# Design review: a minibinder for pyridoxamine 5'-phosphate oxidase

The target is pyridoxamine 5'-phosphate oxidase.

Target sequence: MGQLFEALSPRHVTFIEGQKIFFVGTAAAKGSVNLSPKGGDSLRVLDAHTLAWLNLTGSGNESAAQVLQQPRMTVMFCAFEGAPLILRAYGQARVLHRTDPQWPSLLALFPPSVAARQIFLLDIERVQTSCGMSVPLYEYQGDREDLANWSARQGQEGIEAYWRKKNQLSLDGLESEILARSGLQADD

Starting binder sequence: PSLEDLLKEFEKIMKDFPDFREYMKEAIRAQAADAKEQKARGEEETGKSLFRLFEKAFFEQMKELLEREGEGKKFSPEAGKRFFEKLEDYIFN

Backbone model:
């Protein structure tokens, strides 16, 4: 059984806040469709129409590059334990980096991390639920520490060098603008 | 009390955690400024919701810091709670 909503209900928020992993879909007008699995303590429900997602440093930067071209985004939550449910939030996203005026107040909603790269704000236009009866059951065993450990070893300079080396272009060659938006010198 | 008076109280509460203290002072200033703009735009409930999330995040992060780096350091959760009540009153009333 599935339903459509114009905003998150309190029951939707409770479900979202209980999930250990979520999935983010983005796409430009042409090219690849990106799906990103995300977890840990990187999502906040700001209100019935707004999600904030702290996107930590990773090997790719597809979501940022795609949102700059086409701001549509879907965030999906899926129950792997308890009663089956799939919830999708559809809407328009904005991407913020450390040069944006709202960065300090939004970043403070999340644990400090040298890997903090960008925050997406999803303005929710539609919420869809579906039953999820065929989704398998898993048992949550905890979050990985690999990214936290790696990023601590890199430090701020190492992370910024990694952005310069790996995070400027998407798979399809779209620019993320990460250097300028992070207040870093452009490549020569 | 002014925002600067509140920040001086915060400095006292956070004297044993200077790096996190300075990080949070910047966040407190930003929260106050953002809430003021949201109130001016008729979005005060959004501002109150963000403040609740900010307060929750502070205490969760302090709990983690005390567990990892807290040997011989002091932080009063009750003093922190009173500070956030004063800050909330400053921002929204």

Every structure and binding effect described here is a computational prediction, not an experimental measurement.

## Around the target's Pro104 and Asp47

The starting binder is the first template, meaning the best design so far, on which each mutant is built and against which it is judged. Glu26Lys changes a residue on binder helix 2 that grazes the target's Pro104. The predicted effect is neutral, so the template stays. Lysine makes the same glancing contact, suggesting that charge matters little here.

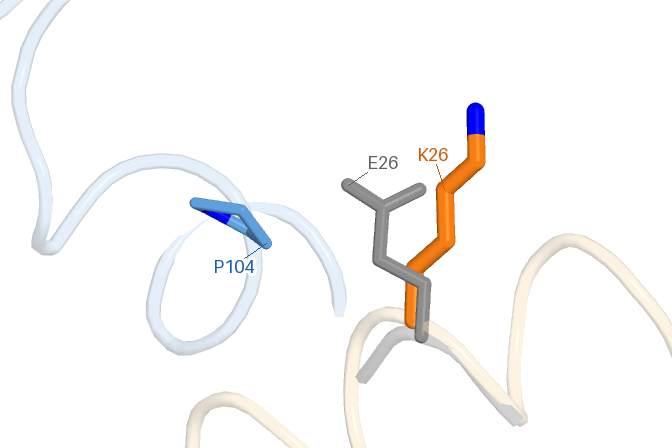
Glu26Lys beside target Pro104, with the old side chain in gray, the new one in orange and target residues in blue. Dashes in these pictures mark polar contacts in a single prediction; the text follows the consensus of the predictions, so the two can differ.

Thr46Arg replaces a threonine on binder helix 3 that only just reaches the target's Asp47. The calculation favors this mutant, and it becomes the template. Arginine forms a salt bridge with Asp47, and a long, positive side chain probably suits this acidic spot. Elsewhere, binder Glu26 settles against target Pro104, and binder Gln61 gains a hydrogen bond to the backbone of target Ala108.

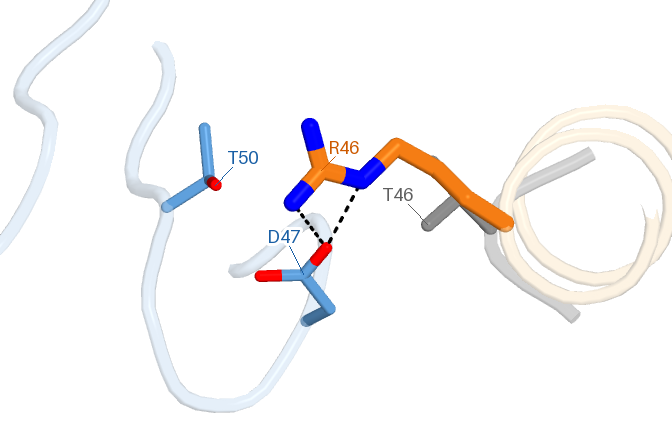
Thr46Arg with target Asp47 and Thr50.

## Binder helix 2 along the target's Pro104 and Ser105

Ala27Gln alters an alanine in light contact with target Pro104, Ser105 and Ala108. The predicted effect is strongly negative. No reliable bound arrangement emerges, possibly because glutamine needs more room than the facing helices allow.

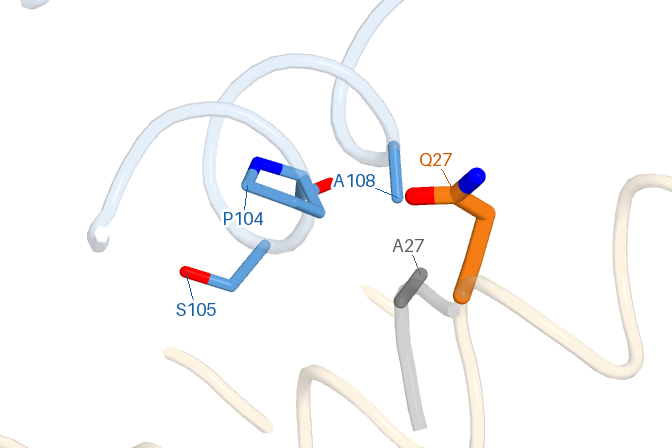
Ala27Gln with target Pro104, Ser105 and Ala108.

One turn along, Ala30Ile replaces a methyl group resting on target Pro104 and Ser105. This mutation is expected to hurt badly. The binder cannot be placed with confidence, and the branched side chain may hold the two surfaces apart.

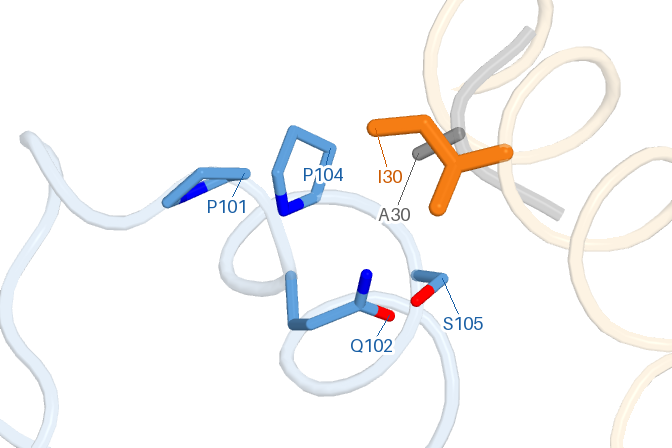
Ala30Ile with target Pro101, Gln102, Pro104 and Ser105.

Ala30Leu + Gln61Leu changes that same alanine and a helix 3 glutamine, which hydrogen-bonds to the target backbone at Ala108 and Phe110 and lies against target Pro111 and Pro112. The pair is heavily disfavored by the calculation, which finds no convincing complex. Crowding at position 30 is plausible, and leucine at 61 cannot make side-chain hydrogen bonds, but the two effects are not separated.

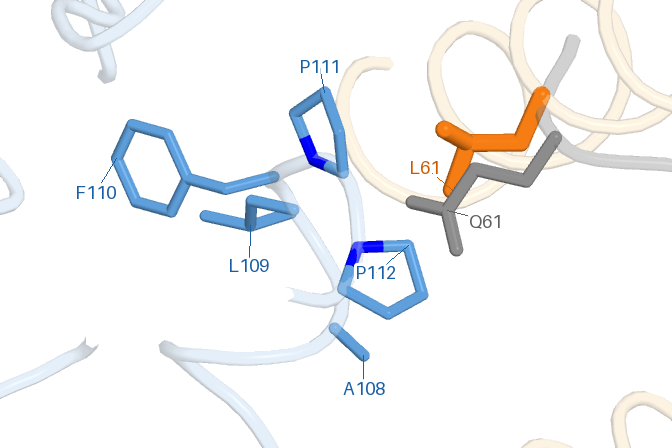
Gln61Leu beside the target stretch from Ala108 to Pro112.

In Glu26Val + Gln31Leu, the outgoing glutamate rests on target Pro104, while the glutamine sits against target Ser105 and hydrogen-bonds to its backbone. The modelled interaction gets much stronger, and both mutations enter the template. Valine keeps the proline contact, while leucine only brushes Ser105. Binder Asp34 moves its hydrogen bond from target Ser105 to Gln102, binder Leu50 meets target Leu109, and binder Tyr23 loses both its hydrogen bond to the backbone of target Leu107 and its contact with target Pro112. Less polar side chains may seat helix 2 better, though neither mutation can be credited alone.

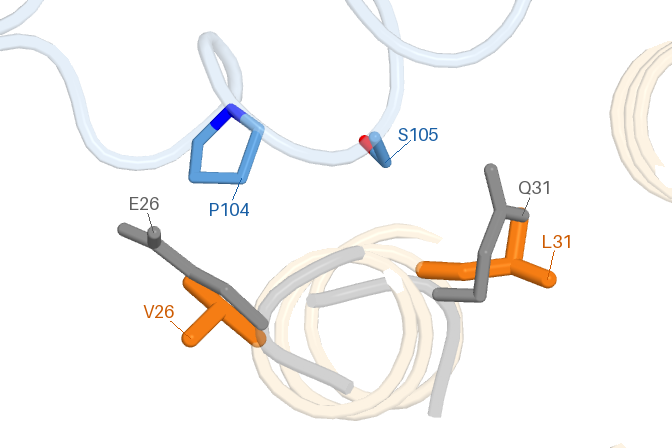
Glu26Val + Gln31Leu with target Pro104 and Ser105.

Val26Tyr puts an aromatic ring where valine lies against target Pro104. The predicted effect is negative. Tyrosine still lies on the proline, so the contacts do not explain the loss, although the ring may be awkward to accommodate.

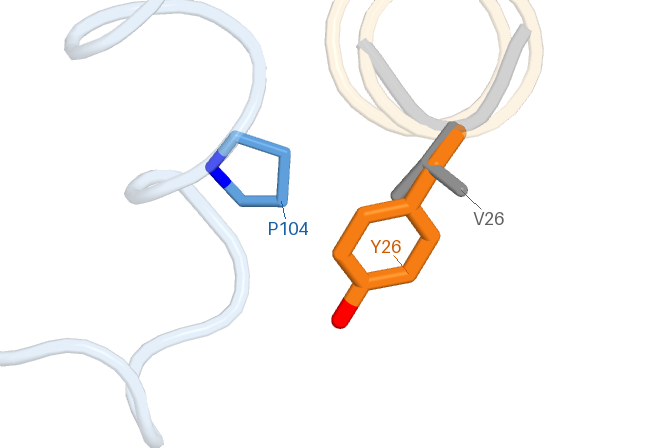
Val26Tyr with target Pro104.

## Both binder helices, from the target's Asp47 to Pro112

Ala30Leu + Phe54Trp enlarges the alanine facing target Pro104 and Ser105 and the helix 3 phenylalanine covering target Ala108. The calculation strongly disfavors the mutant and yields no dependable binding geometry. Bulk at position 30 could be enough to account for this, leaving the effect of tryptophan unknown.

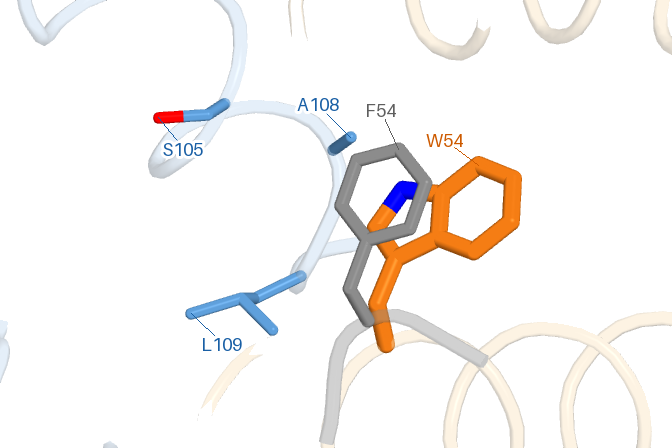
Phe54Trp with target Ser105, Ala108 and Leu109.

Val26Glu + Arg46Lys exchanges the valine on target Pro104 and the arginine paired with target Asp47. The modelled interaction is essentially unchanged, and the template is retained. Glutamate keeps the proline contact, while lysine only skims target Asp47 and Thr50. Positive charge near Asp47 may therefore matter more than a fixed salt bridge. Valine at 26 also looks dispensable, unless the two mutations offset each other.

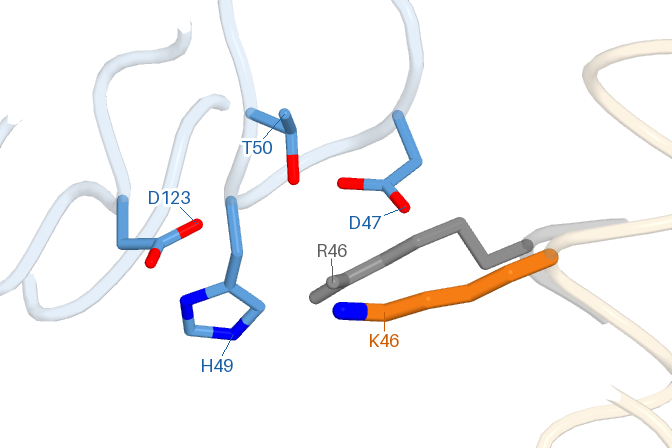
Arg46Lys with target Asp47, His49, Thr50 and Asp123.

Ala27Ile + Asp34Gln replaces an alanine that now sits against target Pro104 and an aspartate that contacts and hydrogen-bonds to target Gln102. Together they are expected to hurt greatly. There is no trustworthy complex to inspect, but the result fits the shortage of space suggested by Ala27Gln.

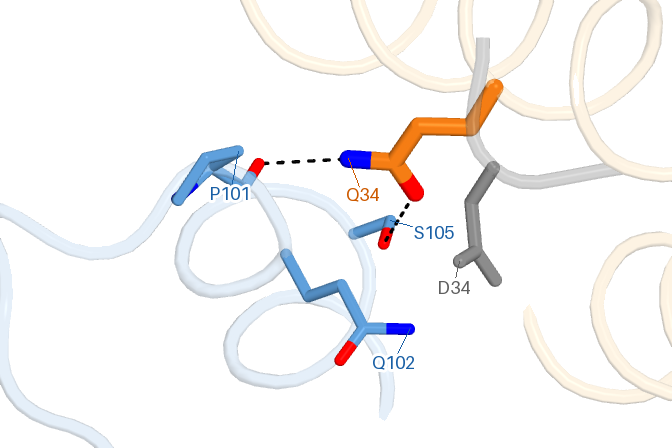
Asp34Gln with target Pro101, Gln102 and Ser105.

Tyr23Met + Ala27His changes a tyrosine lightly touching target Leu107 and Ala108, along with the alanine on target Pro104. The modelled interaction gets much weaker. Methionine reaches target Pro112, and histidine meets target Ala108 and hydrogen-bonds to the Pro104 backbone. Other contacts also form, but binder Val26 and Asp34 lose their hold on target Pro104 and Gln102, respectively. Fitting a large residue at 27 may displace the rest of helix 2.

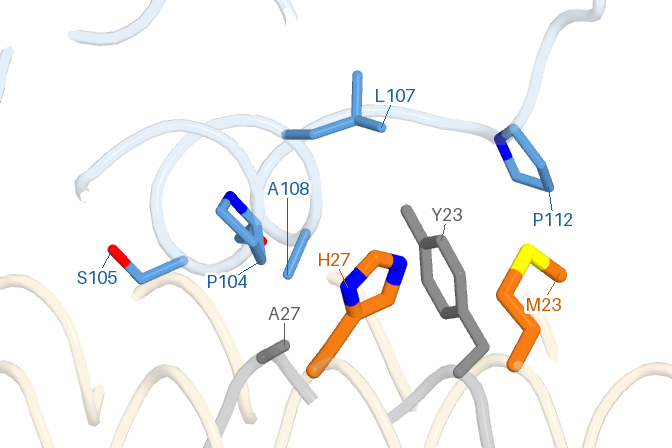
Tyr23Met + Ala27His with target Pro104, Ser105, Leu107, Ala108 and Pro112.

## The target loop at Phe110

Ala30Leu + Gln61Met replaces the alanine against target Pro104 and Ser105 and the glutamine bonded to the target backbone at Ala108 and Phe110. A large negative effect is predicted, and the binder's placement is uncertain. As with every enlargement of binder Ala30, crowding is a likely cause, so little can be concluded about methionine.

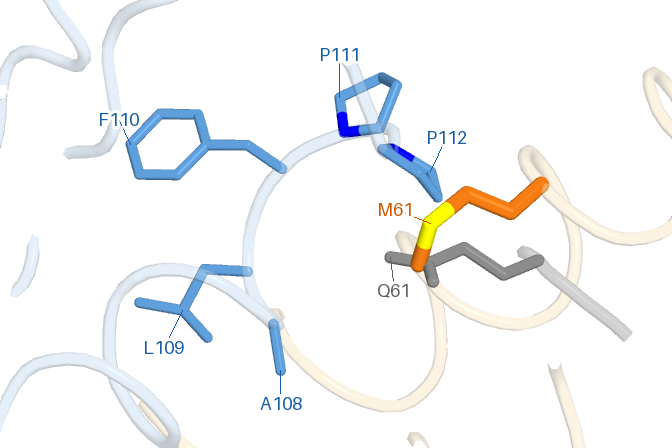
Gln61Met beside the target stretch from Ala108 to Pro112.

Gln38Lys + Gln61Asn changes a helix 2 glutamine with no lasting target contact and shortens that same backbone-binding glutamine at 61. The predicted effect is positive, and both mutations are carried forward. Lysine just reaches target Gln102, while asparagine keeps only the hydrogen bond to the backbone of target Phe110. Binder Arg46 adds a hydrogen bond to target Thr50, and binder Phe54 gains contact with target Ser105. The shorter amide may let helix 3 sit more snugly, but either mutation could be responsible.

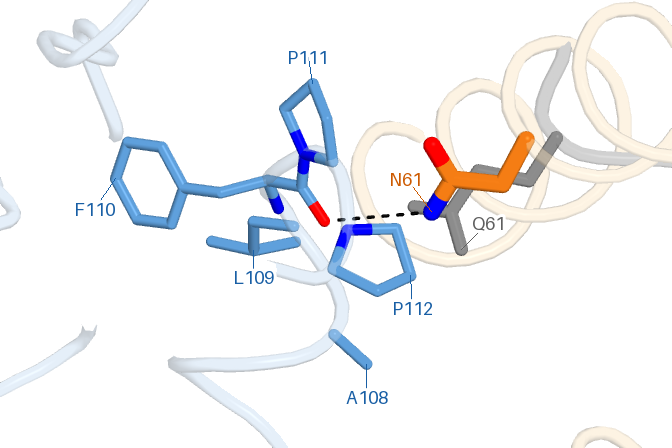
Gln61Asn beside the target stretch from Ala108 to Pro112.

## The hydrophobic patch at the target's Leu46, Ala108 and Leu109

Asp34Glu + Phe54Leu lengthens the aspartate next to target Gln102 and removes the ring lying across target Ser105 and Ala108. The calculation disfavors the pair. Glutamate hydrogen-bonds to target Gln102 and Ser105, and leucine contacts target Ala108 and Leu109, but binder Ala30 and Leu31 come away from Ser105. The added hydrogen bonds apparently do not make up for the altered packing.

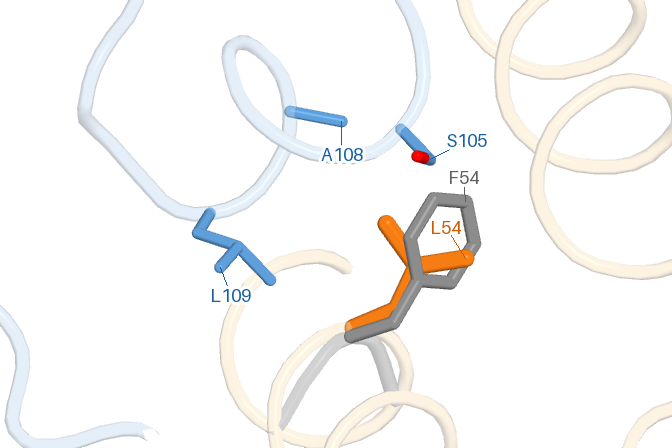
Phe54Leu with target Ser105, Ala108 and Leu109.

Leu53Val shortens a helix 3 residue that leans on target Leu46. No appreciable change is predicted, so the template keeps leucine. Valine contacts both Leu46 and Leu109 of the target. Its neighbors gain contacts too, including a salt bridge from binder Arg46 to target Asp123, while binder Ala27 loses its packing against target Pro104. The patch seems to accept either aliphatic side chain.

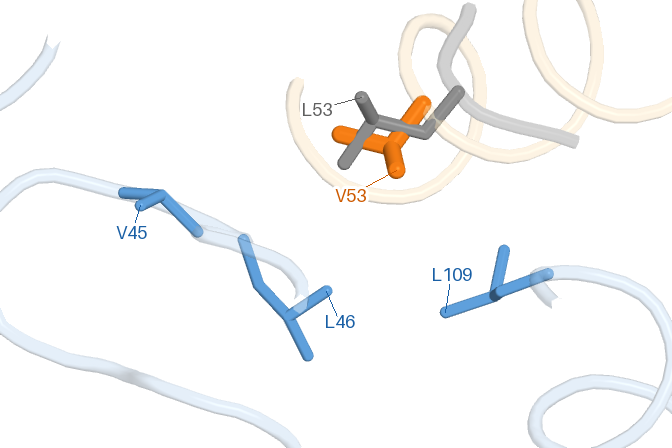
Leu53Val with target Val45, Leu46 and Leu109.

Val26Tyr + Phe54Ser replaces the valine on target Pro104 and the phenylalanine over target Ser105 and Ala108. The modelled interaction becomes far weaker. Tyrosine scarcely reaches Pro104, serine only grazes target Ser105 and Leu109, and binder Leu31 and Asp34 lose their packing. Val26Tyr alone carries a smaller predicted penalty on an earlier template, which suggests that losing the hydrophobic ring at 54 adds to the cost.

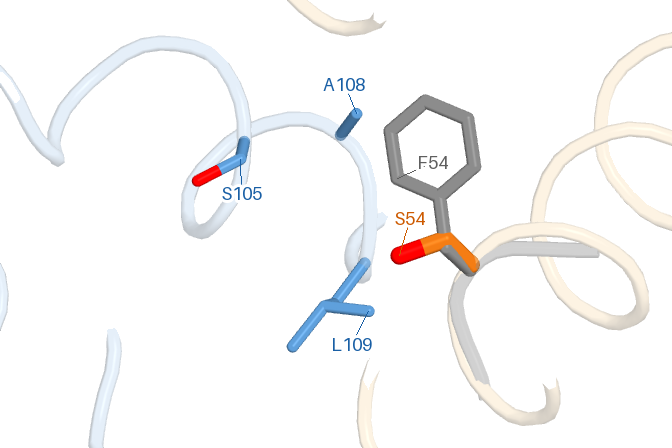
Phe54Ser with target Ser105, Ala108 and Leu109.

## The edges of the interface

Arg46Ala + Asn61Ser trims the arginine that engages target Asp47 and Thr50 and the asparagine bonded to the backbone of target Phe110. This mutant is expected to hurt. Alanine hardly meets Asp47, serine has no consistent partner, and binder Tyr23 and Met24 lose their packing against target Leu107 and Ala108, respectively. Both replacements are probably too short to keep the polar links, though their separate costs are unknown.

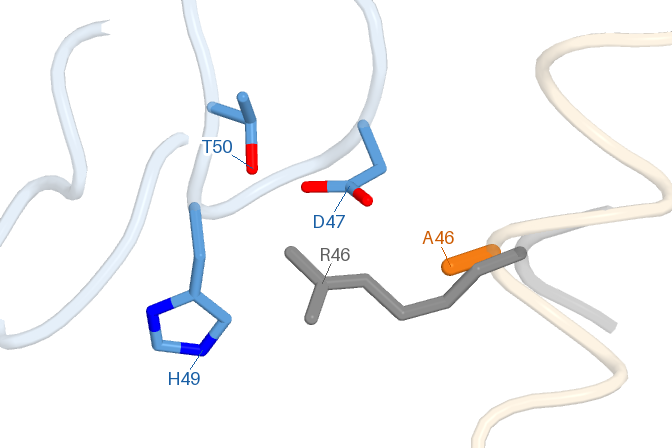
Arg46Ala with target Asp47, His49 and Thr50.

Tyr23Trp + Asp34Arg enlarges the tyrosine resting on target Leu107 and reverses the charge of the aspartate beside target Gln102. The calculation disfavors it by a wide margin. Tryptophan covers target Leu107 and Ala108. Arginine hydrogen-bonds to Gln102 but approaches the target's Arg94, and binder Leu31 slips off target Ser105. Charge repulsion is a plausible cause, and the larger ring may contribute.

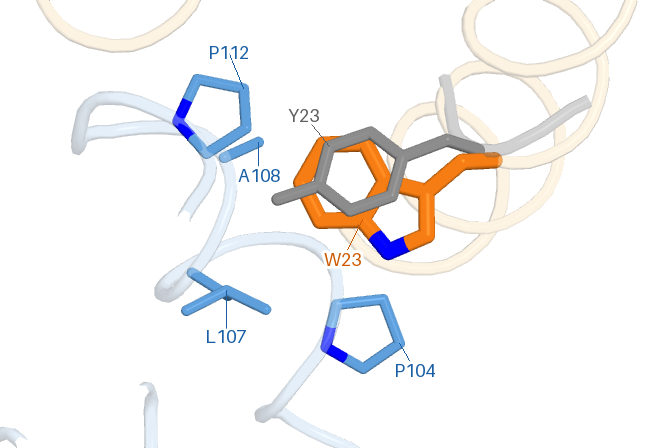
Tyr23Trp with target Pro104, Leu107, Ala108 and Pro112.

## The whole interface

The best design in the series carries Glu26Val + Gln31Leu + Gln38Lys + Thr46Arg + Gln61Asn. The calculation strongly favors it over the starting binder and models its interface with confidence.

Final binder sequence: PSLEDLLKEFEKIMKDFPDFREYMKVAIRALAADAKEKKARGEEERGKSLFRLFEKAFFENMKELLEREGEGKKFSPEAGKRFFEKLEDYIFN

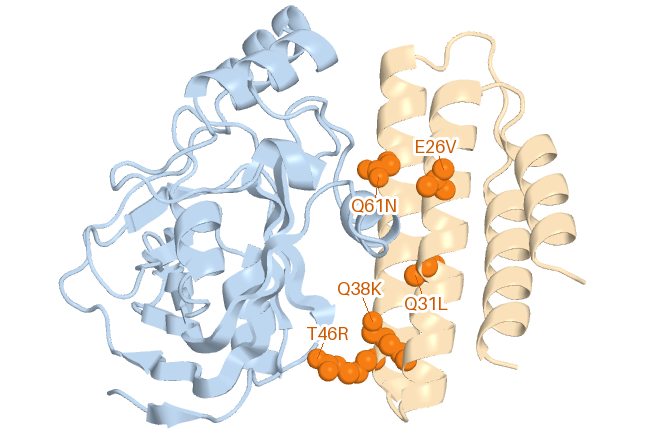
The final complex, with the target in pale blue, the binder in pale orange and the side chains that differ from the start as orange spheres.

The predictions favor a close, largely nonpolar fit against the target helix from Gln102 to Leu109. On binder helix 2, that means alanine at 27 and 30, facing target Pro104 and Ser105. Binder Val26 and Leu31 are favored as a pair, although glutamate also appears acceptable at 26, and binder Tyr23 and Met24 cover target Leu107 and Ala108.

On binder helix 3, the favored pattern is Phe54 over target Ser105 and Ala108, Leu50 and Ala57 against target Leu109, and leucine or valine at 53 against target Leu46. Polar groups flank this patch: a positive side chain at 46 near target Asp47, and an amide at 61 for the backbone of target Phe110, with asparagine favored in combination with binder Lys38.

The predictions argue most clearly against enlarging binder Ala27 or Ala30, and also against tyrosine at 26. On the less direct evidence of paired mutations, they discourage a smaller residue at 54, shortening 46 and 61 together, and a positive charge at 34 near the target's Arg94.